Designing a minibinder for methylated-DNA--protein-cysteine methyltransferase

The target is methylated-DNA--protein-cysteine methyltransferase from Bacteroidales.

Target sequence: MIYNAYMQSPVGWIWLQATDTHLCRANQVATPGKVTERDGSSPVLRNAIVQLEEYFAGKRTGFDLPLQQDGTSFQQKVWSELLRIPYGTTITYAELASRSGNPKACRAAGSANGRNNIFIIVPCHRVIQSSGKTGGYAYGTDMKQFLLDLEKAVAAE

Starting binder: DLNMALANAHRFLYAESMREGIPDEILEILHRVIFKFGAGIGPDEFTEEEIAVLRSDRIRRLLKKVARRLKEKGKTDAGEFIEELLEEVAALQ

In silico complex, binder last:
Amino acid sequence: MIYNAYMQSPVGWIWLQATDTHLCRANQVATPGKVTERDGSSPVLRNAIVQLEEYFAGKRTGFDLPLQQDGTSFQQKVWSELLRIPYGTTITYAELASRSGNPKACRAAGSANGRNNIFIIVPCHRVIQSSGKTGGYAYGTDMKQFLLDLEKAVAAE
Amino acid sequence: DLNMALANAHRFLYAESMREGIPDEILEILHRVIFKFGAGIGPDEFTEEEIAVLRSDRIRRLLKKVARRLKEKGKTDAGEFIEELLEEVAALQ
């Protein structure tokens, strides 16, 4: 059974999707979709919403949620290594590739990172270019840069 | 650092808005105008809806509280940023 929820956040609307037992999706969307009364019965989605609210308020640095997303064995390894990146820190795509078992597969690790459907909770935003620069807009909707700045601000306390 | 000031402004606003039960559609507007203002887009370019929200007594009090909390936590640049937004909206009248 699939359940859906939408929540507001500093980075816009987040679409959450879960099975009876696992969170499968947390993505930014332009507008909230429709939900049913049955969607409101999901304890997985309710827990995910509470933890994301705490994250955006600067009161949570790690997540305790059952996660599931489909992918190749290499993708699964990449996503599991993302979960090991501490709050307020970053690694490069080359480091991600090395940790994921193939130090020569930097581009493939980047592709797997970009295919992550559980944003923030699986912290794909914590992987950056070797230059250290993200050429985002100083204005508006660059979610990755905002999440990094938020974590840095909280960690500096 | 402007990016740190914006991040602190947004997270304090988010936390205070949750405490006060600010509706999601209003919160969306508030985060949007803070991003616009940080990007150099002044209130003279905001929509009528955005201005109406910012002129509300409830929202003005909320933002003043957020600015005060930011300054109390040593985030003076973020607090001043919120105060400047409020001052520029007031100047439109």
């Amino acid at each position: 059974m699939i359940y859906n929820a939408y929540m507001q956040s500093p980075v816009g609307w987040i679409w959450l999707q879960a099975t009876d037992t696992h969170l499968c999706r947390a993505n930014q969307v332009a507008t909230p979709g429709k939900v049913t009364e049955r969607d409101g019965s999901s304890p997985v989605l309710r827990n995910a919403i509470v933890q994301l609210e705490e994250y955006f308020a600067g009161k949570r640095t790690g997540f305790d949620l059952p996660l599931q997303q489909d992918g190749t064995s290499f993708q699964q390894k990449v996503w599991s290594e993302l979960l090991r990146i501490p709050y307020g820190t970053t690694i490069t795509y080359a480091e991600l590739a090395s940790r994921s078992g193939n130090p020569k597969a930097c581009r493939a690790a980047g592709s797997a990172n970009g295919r992550n459907n559980i944003f923030i909770i699986v912290p794909c935003h914590r992987v950056i270019q070797s230059s250290g620069k993200t050429g985002g807009y100083a204005y508006g909707t660059d979610m990755k840069q905002f999440l990094l700045d938020l974590e840095k601000a909280v960690a500096a306390e | 650092d402007l990016n740190m000031a914006l991040a602190n402004a947004h997270r304090f606003l988010y936390a205070e808005s949750m405490r006060e039960g600010i509706p999601d559609e209003i919160l969306e507007i508030l985060h949007r105008v803070i991003f616009k203002f940080g990007a150099g887009i002044g209130p003279d370019e905001f929509t009528e809806e955005e201005i109406a929200v910012l002129r509300s007594d409830r929202i003005r009090r909320l933002l003043k509280k957020v600015a005060r909390r930011l300054k109390e936590k040593g985030k003076t640049d973020a607090g001043e940023f919120i105060e400047e937004l409020l001052e520029e909206v007031a100047a439109l009248q």

All structures and effects on binding are computer predictions, not measurements.

1. With the starting binder as the baseline, what follows from mutating Arg11 to Val and His31 to Arg? Arg11 touches target Leu150 and Val154 and forms a salt bridge with Glu157, while His31 meets target Pro10. The variant is predicted to bind far worse, so the baseline stays. No reliable complex emerges, but valine plausibly lacks the reach and charge needed at position 11.

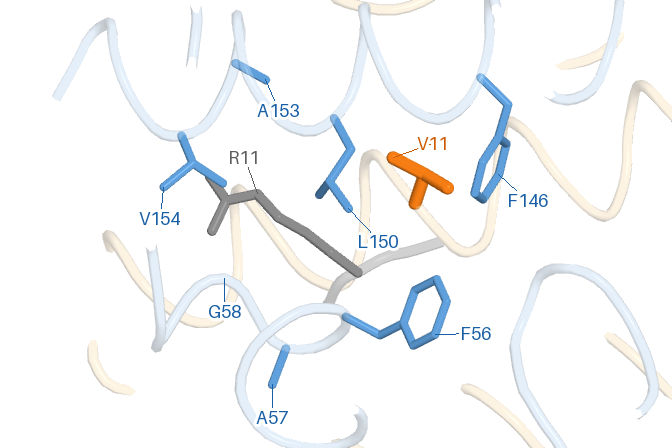
Arg11 (gray) to Val (orange), with target residues including Leu150 and Val154 in blue. These views use one predicted model apiece and draw its polar contacts as dashes; some don't hold up in repeat predictions, and the text doesn't count them.

2. Met4 lies against target Lys152 and Ala153, and Phe35 against target Phe146. What do Met4 to Ile and Phe35 to His do? They are expected to enhance affinity, and both enter the baseline. The old contacts persist, Ile4 adds target Asp149, and His35 hydrogen-bonds to the backbone of target Pro10, which phenylalanine's ring cannot do. Either addition could explain the gain.

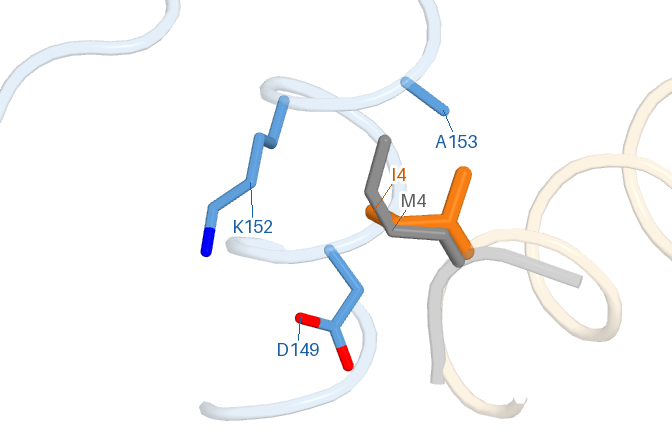
Met4 to Ile beside target Asp149, Lys152 and Ala153.

3. What about Asn3 to Gln, Ile4 to Val and Lys75 to Arg? Asn3 and Ile4 share target Asp149, and Lys75 pairs with target Glu157. Predicted binding is worse. Arg75 keeps the salt bridge and Asp1 gains one with target Lys152, but Gln3 only grazes Asp149 and the shorter Val4 loses it, which may be the cost.

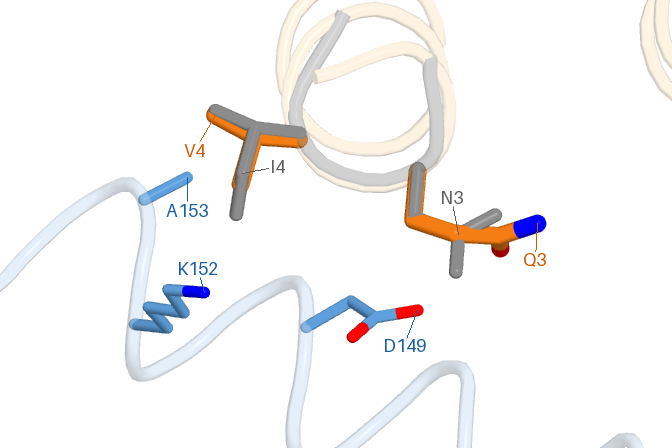
Ile4 to Val and Asn3 to Gln near target Asp149, Lys152 and Ala153.

4. Ala7 touches target Asp149, Met18 touches target Glu53, and Glu28 hydrogen-bonds to target Trp13. How do Ala7 to Leu, Met18 to Arg and Glu28 to Thr fare? They are expected to reduce affinity sharply. The binder cannot be placed reliably, so crowding at position 7 is only a guess.

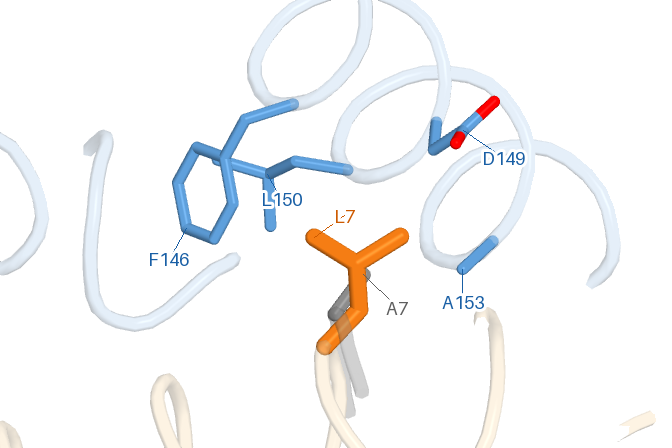
Ala7 to Leu among target Phe146, Asp149, Leu150 and Ala153.

5. Arg11 spans target Ala57, Gly58, Leu150, Val154 and Glu157, while His31 rests on target Pro10. What comes of Arg11 to Ile with His31 to Tyr? This variant is predicted to bind far worse. Ile11 retains only Ala57 and Leu150. Tyr31 adds target Ser9, but His35 loses its hydrogen bond. Losing arginine's reach and salt bridge probably contributes.

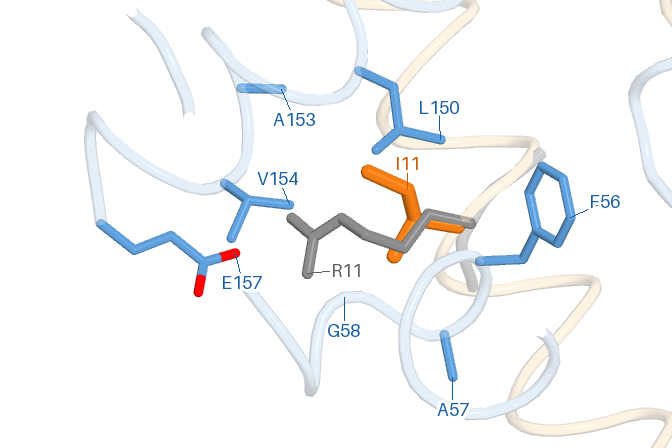
Arg11 to Ile with target Ala57, Leu150, Val154 and Glu157.

6. Leu2 has no stable target contact, Asn3 touches target Asp149, and Leu27 touches target Gln8. What is the effect of Leu2 to Lys, Asn3 to Gly and Leu27 to Arg? Better binding is predicted, and all three join the baseline. Lys2 stays free and Gly3 scarcely meets Asp149. Arg27 adds a hydrogen bond to the polar Gln8, a possible but unisolated source of the gain.

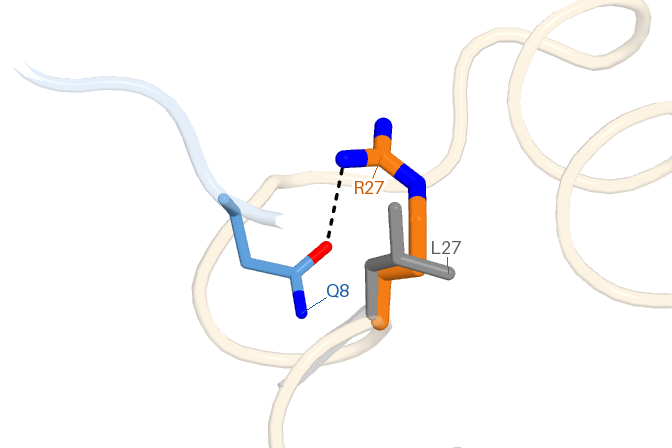
Leu27 to Arg beside target Gln8.

7. How do His10 to Gln, His31 to Glu and Glu45 to Ala compare with the baseline? The histidines touch target Phe146 and Pro10 respectively, and Glu45 has no lasting partner. Expected affinity is about the same, and the mutations are not kept. Gln10 and Glu31 preserve those contacts, suggesting that neither requires histidine.

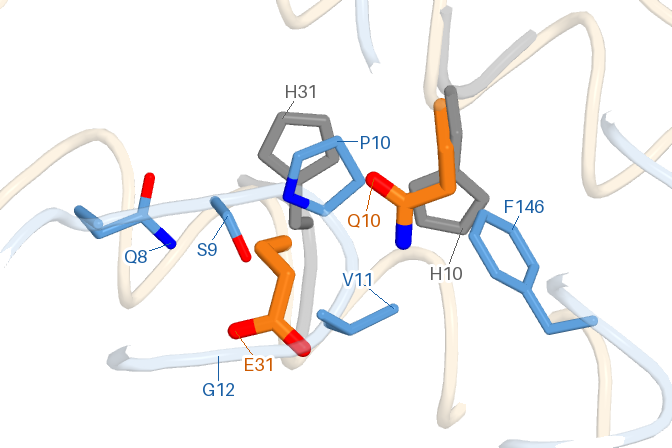
His31 to Glu and His10 to Gln near target Pro10 and Phe146.

8. Ile4 and Ala7 sit on the target helix around Asp149, and Arg27 bonds to target Gln8. What happens with Ile4 to Glu, Ala7 to Asn and Arg27 to Gln? The variant is predicted to bind much worse and has no dependable bound structure. An acid near target Asp149 may be repelled.

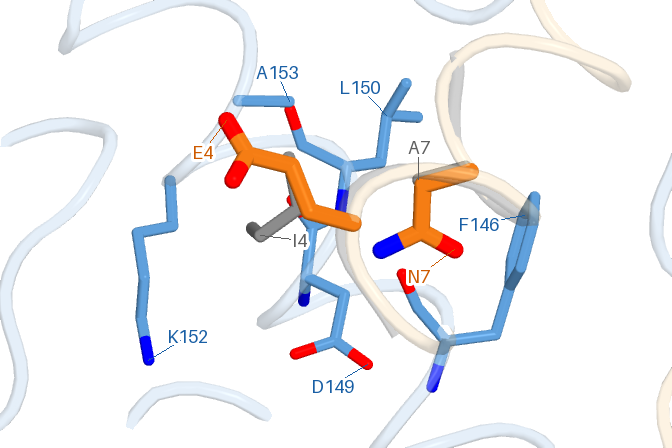
Ile4 to Glu and Ala7 to Asn, overlaid on the baseline, near target Asp149 and Leu150.

9. Ala7 contacts target Asp149 and Leu150, Asp24 target Gln8 and Trp13, and His35 target Pro10 and Phe146. What of Ala7 to His, Asp24 to Ile and His35 to Tyr? A large reduction in affinity is expected. With no trustworthy complex, contacts cannot explain it, though histidine may be too bulky at position 7.

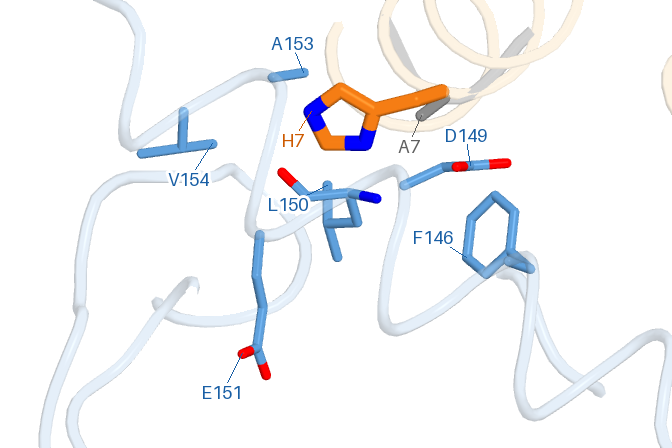
Ala7 to His, overlaid on the baseline, near target Asp149, Leu150 and Ala153.

10. Ala5 lacks a regular partner, Met18 touches target Glu53, and Arg27 bonds to target Gln8. What do Ala5 to Ile, Met18 to Leu and Arg27 to Met bring? Predicted binding hardly changes, and the baseline stands. Leu18 keeps Glu53, while Met27 only brushes Gln8. A new hydrogen bond from binder Tyr14 to the Gln8 backbone may compensate.

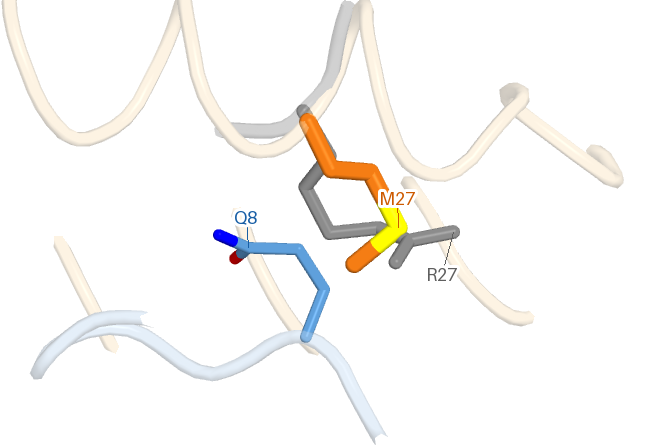
Arg27 to Met beside target Gln8.

11. What results from Ala7 to Pro, Arg27 to Ala and Glu28 to Asp? Ala7 lies on target Asp149 and Leu150, while Arg27 and Glu28 bond to target Gln8 and Trp13 respectively. The mutations are expected to reduce affinity greatly. Pro7 adds target Ala153, but both hydrogen bonds vanish and Ile4 loses target Asp149 and Lys152. Proline may also distort the binder's first helix.

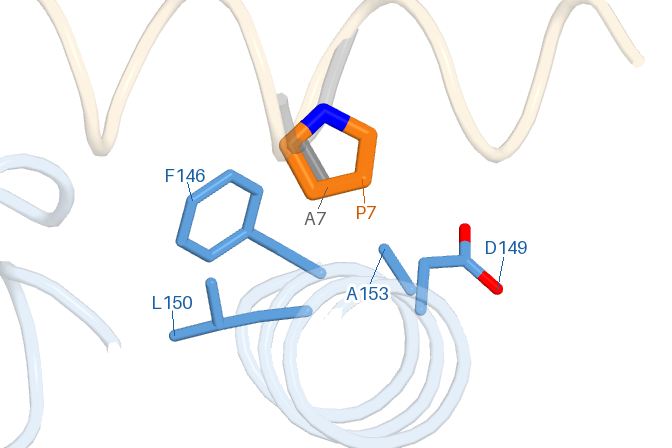
Ala7 to Pro among target Phe146, Asp149, Leu150 and Ala153.

12. Gly3 skims target Asp149, Met18 meets target Glu53, and Lys75 pairs with target Glu157. How does binding respond to Gly3 to His, Met18 to Arg and Lys75 to Tyr? It is predicted to worsen. His3 contacts Asp149 and Arg18 forms a salt bridge with Glu53, but Tyr75 trades the Glu157 bridge for a hydrogen bond, and Glu28 leaves target Gln8. These losses perhaps outweigh the gains.

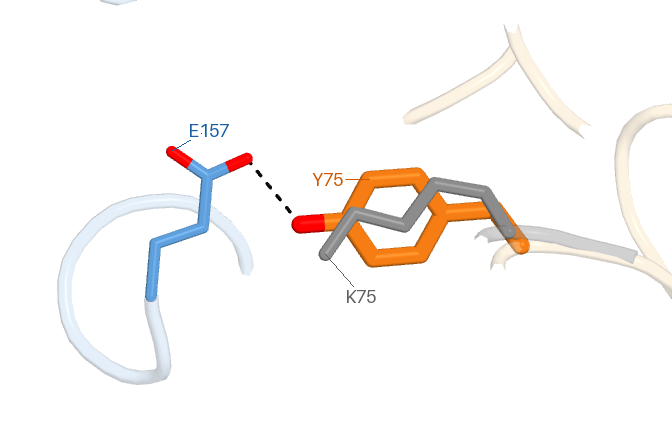
Lys75 to Tyr beside target Glu157.

13. His10 touches target Phe146, Met18 touches target Glu53, and Arg55 has no persistent contact. What follows from His10 to Ala, Met18 to Leu and Arg55 to Lys? The variant is predicted to bind better and becomes the baseline. Ala10 and Leu18 keep their partners, and Leu6 reaches Phe146. Tyr14 gives up target Ala57 but gains Ser9 and a hydrogen bond to the Gln8 backbone. The smaller Ala10 may let the helix settle, though its effect is not isolated.

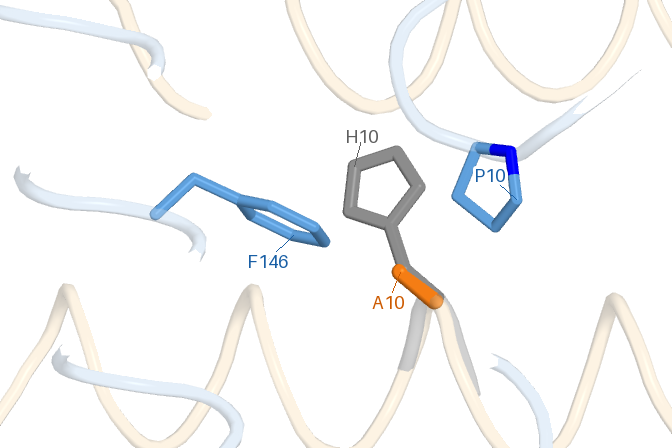
His10 to Ala near target Pro10 and Phe146.

14. Asn8 grazes target Ala153, and Leu18 rests on target Glu53. What about Asn8 to Trp with Leu18 to Tyr? Far worse binding is predicted. Trp8 contacts target Ala153 and Glu157, but Tyr18 scarcely meets Glu53, and Tyr14 and Arg27 lose their hydrogen bonds to target Gln8. The large rings may shift the binder.

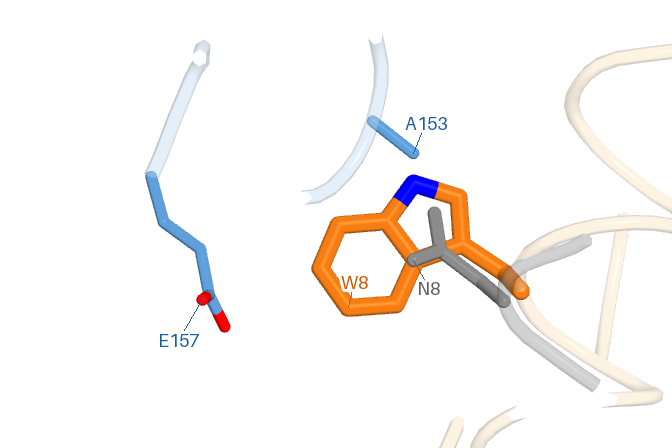
Asn8 to Trp near target Ala153 and Glu157.

15. How do Gly3 to Asn, Leu18 to Lys and Arg27 to Ile fare? The old residues respectively brush target Asp149, touch Glu53 and bond to Gln8. Affinity is expected to fall steeply. Lys18 pairs with Glu53, Ile27 touches Gln8 without a hydrogen bond, and Arg32 and His35 reach target Tyr139. Meanwhile Arg11 loses target Ala57 and Leu150, suggesting a costly shift in position.

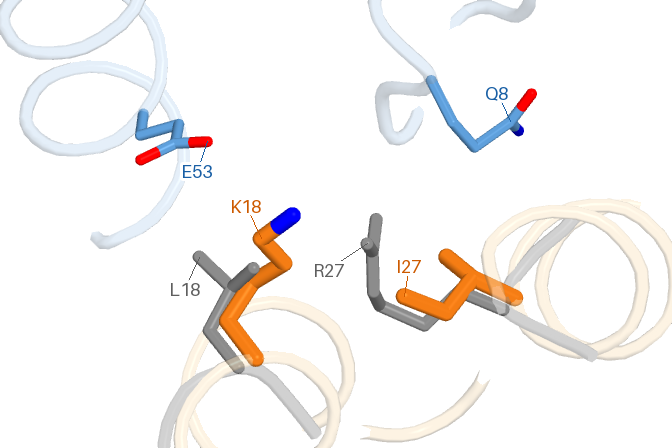
Leu18 to Lys and Arg27 to Ile with target Glu53 and Gln8.

16. Ile4 covers target Asp149, Lys152 and Ala153, Glu28 bonds to target Trp13, and His31 meets target Pro10. What do Ile4 to Trp, Glu28 to Trp and His31 to Glu do? They are expected to reduce affinity severely. Trp4 adds target Ala156 and Glu31 keeps Pro10, but Trp28 exchanges Trp13 for target Gly12, and Asp24 loses target Gln8 and Trp13. Disruption along that strand is a likely cause.

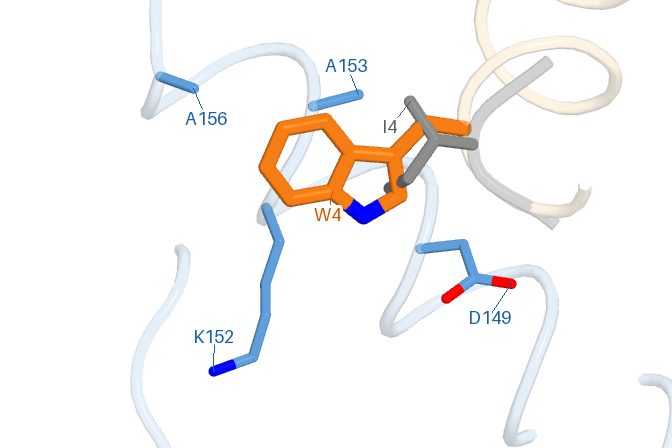
Ile4 to Trp beside target Asp149, Lys152, Ala153 and Ala156.

17. His31 rests on target Pro10, and Arg69 has no consistent partner. What comes of His31 to Phe and Arg69 to Lys? Predicted affinity is essentially level, so neither is kept. Phe31 still touches Pro10, which seems to accept either ring.

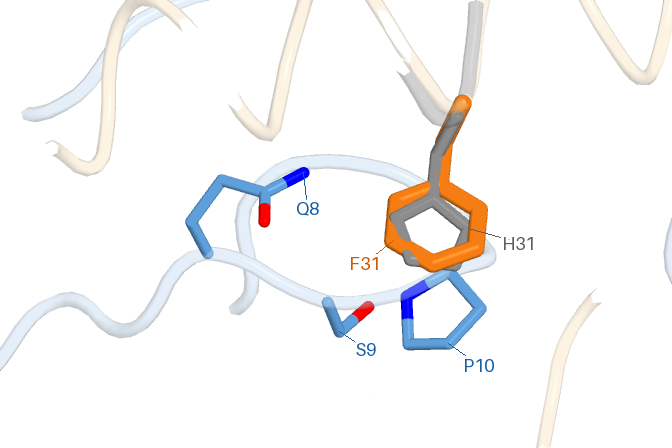
His31 to Phe near target Gln8, Ser9 and Pro10.

The best design is variant 13, which also carries the mutations of variants 2 and 6. It is predicted to bind far better than the starting binder, with a confidently modelled interface.

Final sequence: DKGIALANAARFLYAESLREGIPDEIREILHRVIHKFGAGIGPDEFTEEEIAVLKSDRIRRLLKKVARRLKEKGKTDAGEFIEELLEEVAALQ

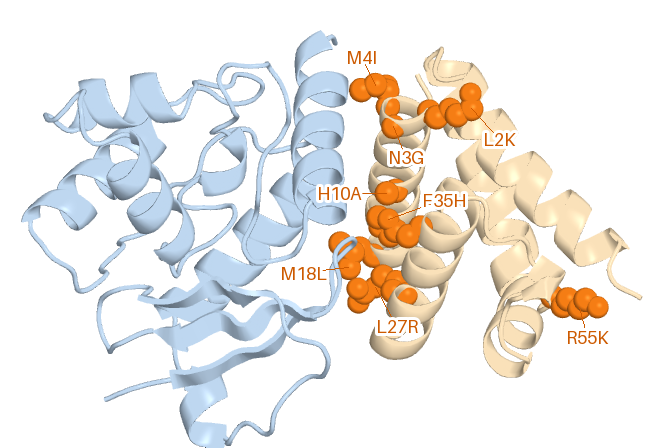
The final complex, with the target pale blue, the binder pale orange and mutated side chains as orange spheres.

The predictions favor a first binder helix with compact nonpolar side chains (Ile4, Leu6, Ala7 and Ala10) against the target helix from Phe146 to Ala153. They favor a long, positive Arg11 that crosses target Leu150 and Val154 and, like binder Lys75, pairs with target Glu157. The aromatic Tyr14 lies against target Pro10 and Phe56, with an aliphatic Leu18 on target Glu53. On the second helix, polar Asp24, Arg27 and Glu28 engage target Gln8 and Trp13, and His35 bonds to the backbone of target Pro10. Binder positions 27 and 31 allow some variety.

The predictions disfavor replacing Ala7, Arg11 or Glu28, putting a positive charge or tyrosine at position 18, and placing tryptophan at position 4 or 8, although each of these came with other mutations. An added contact or salt bridge often fails to improve predicted binding when established contacts are lost.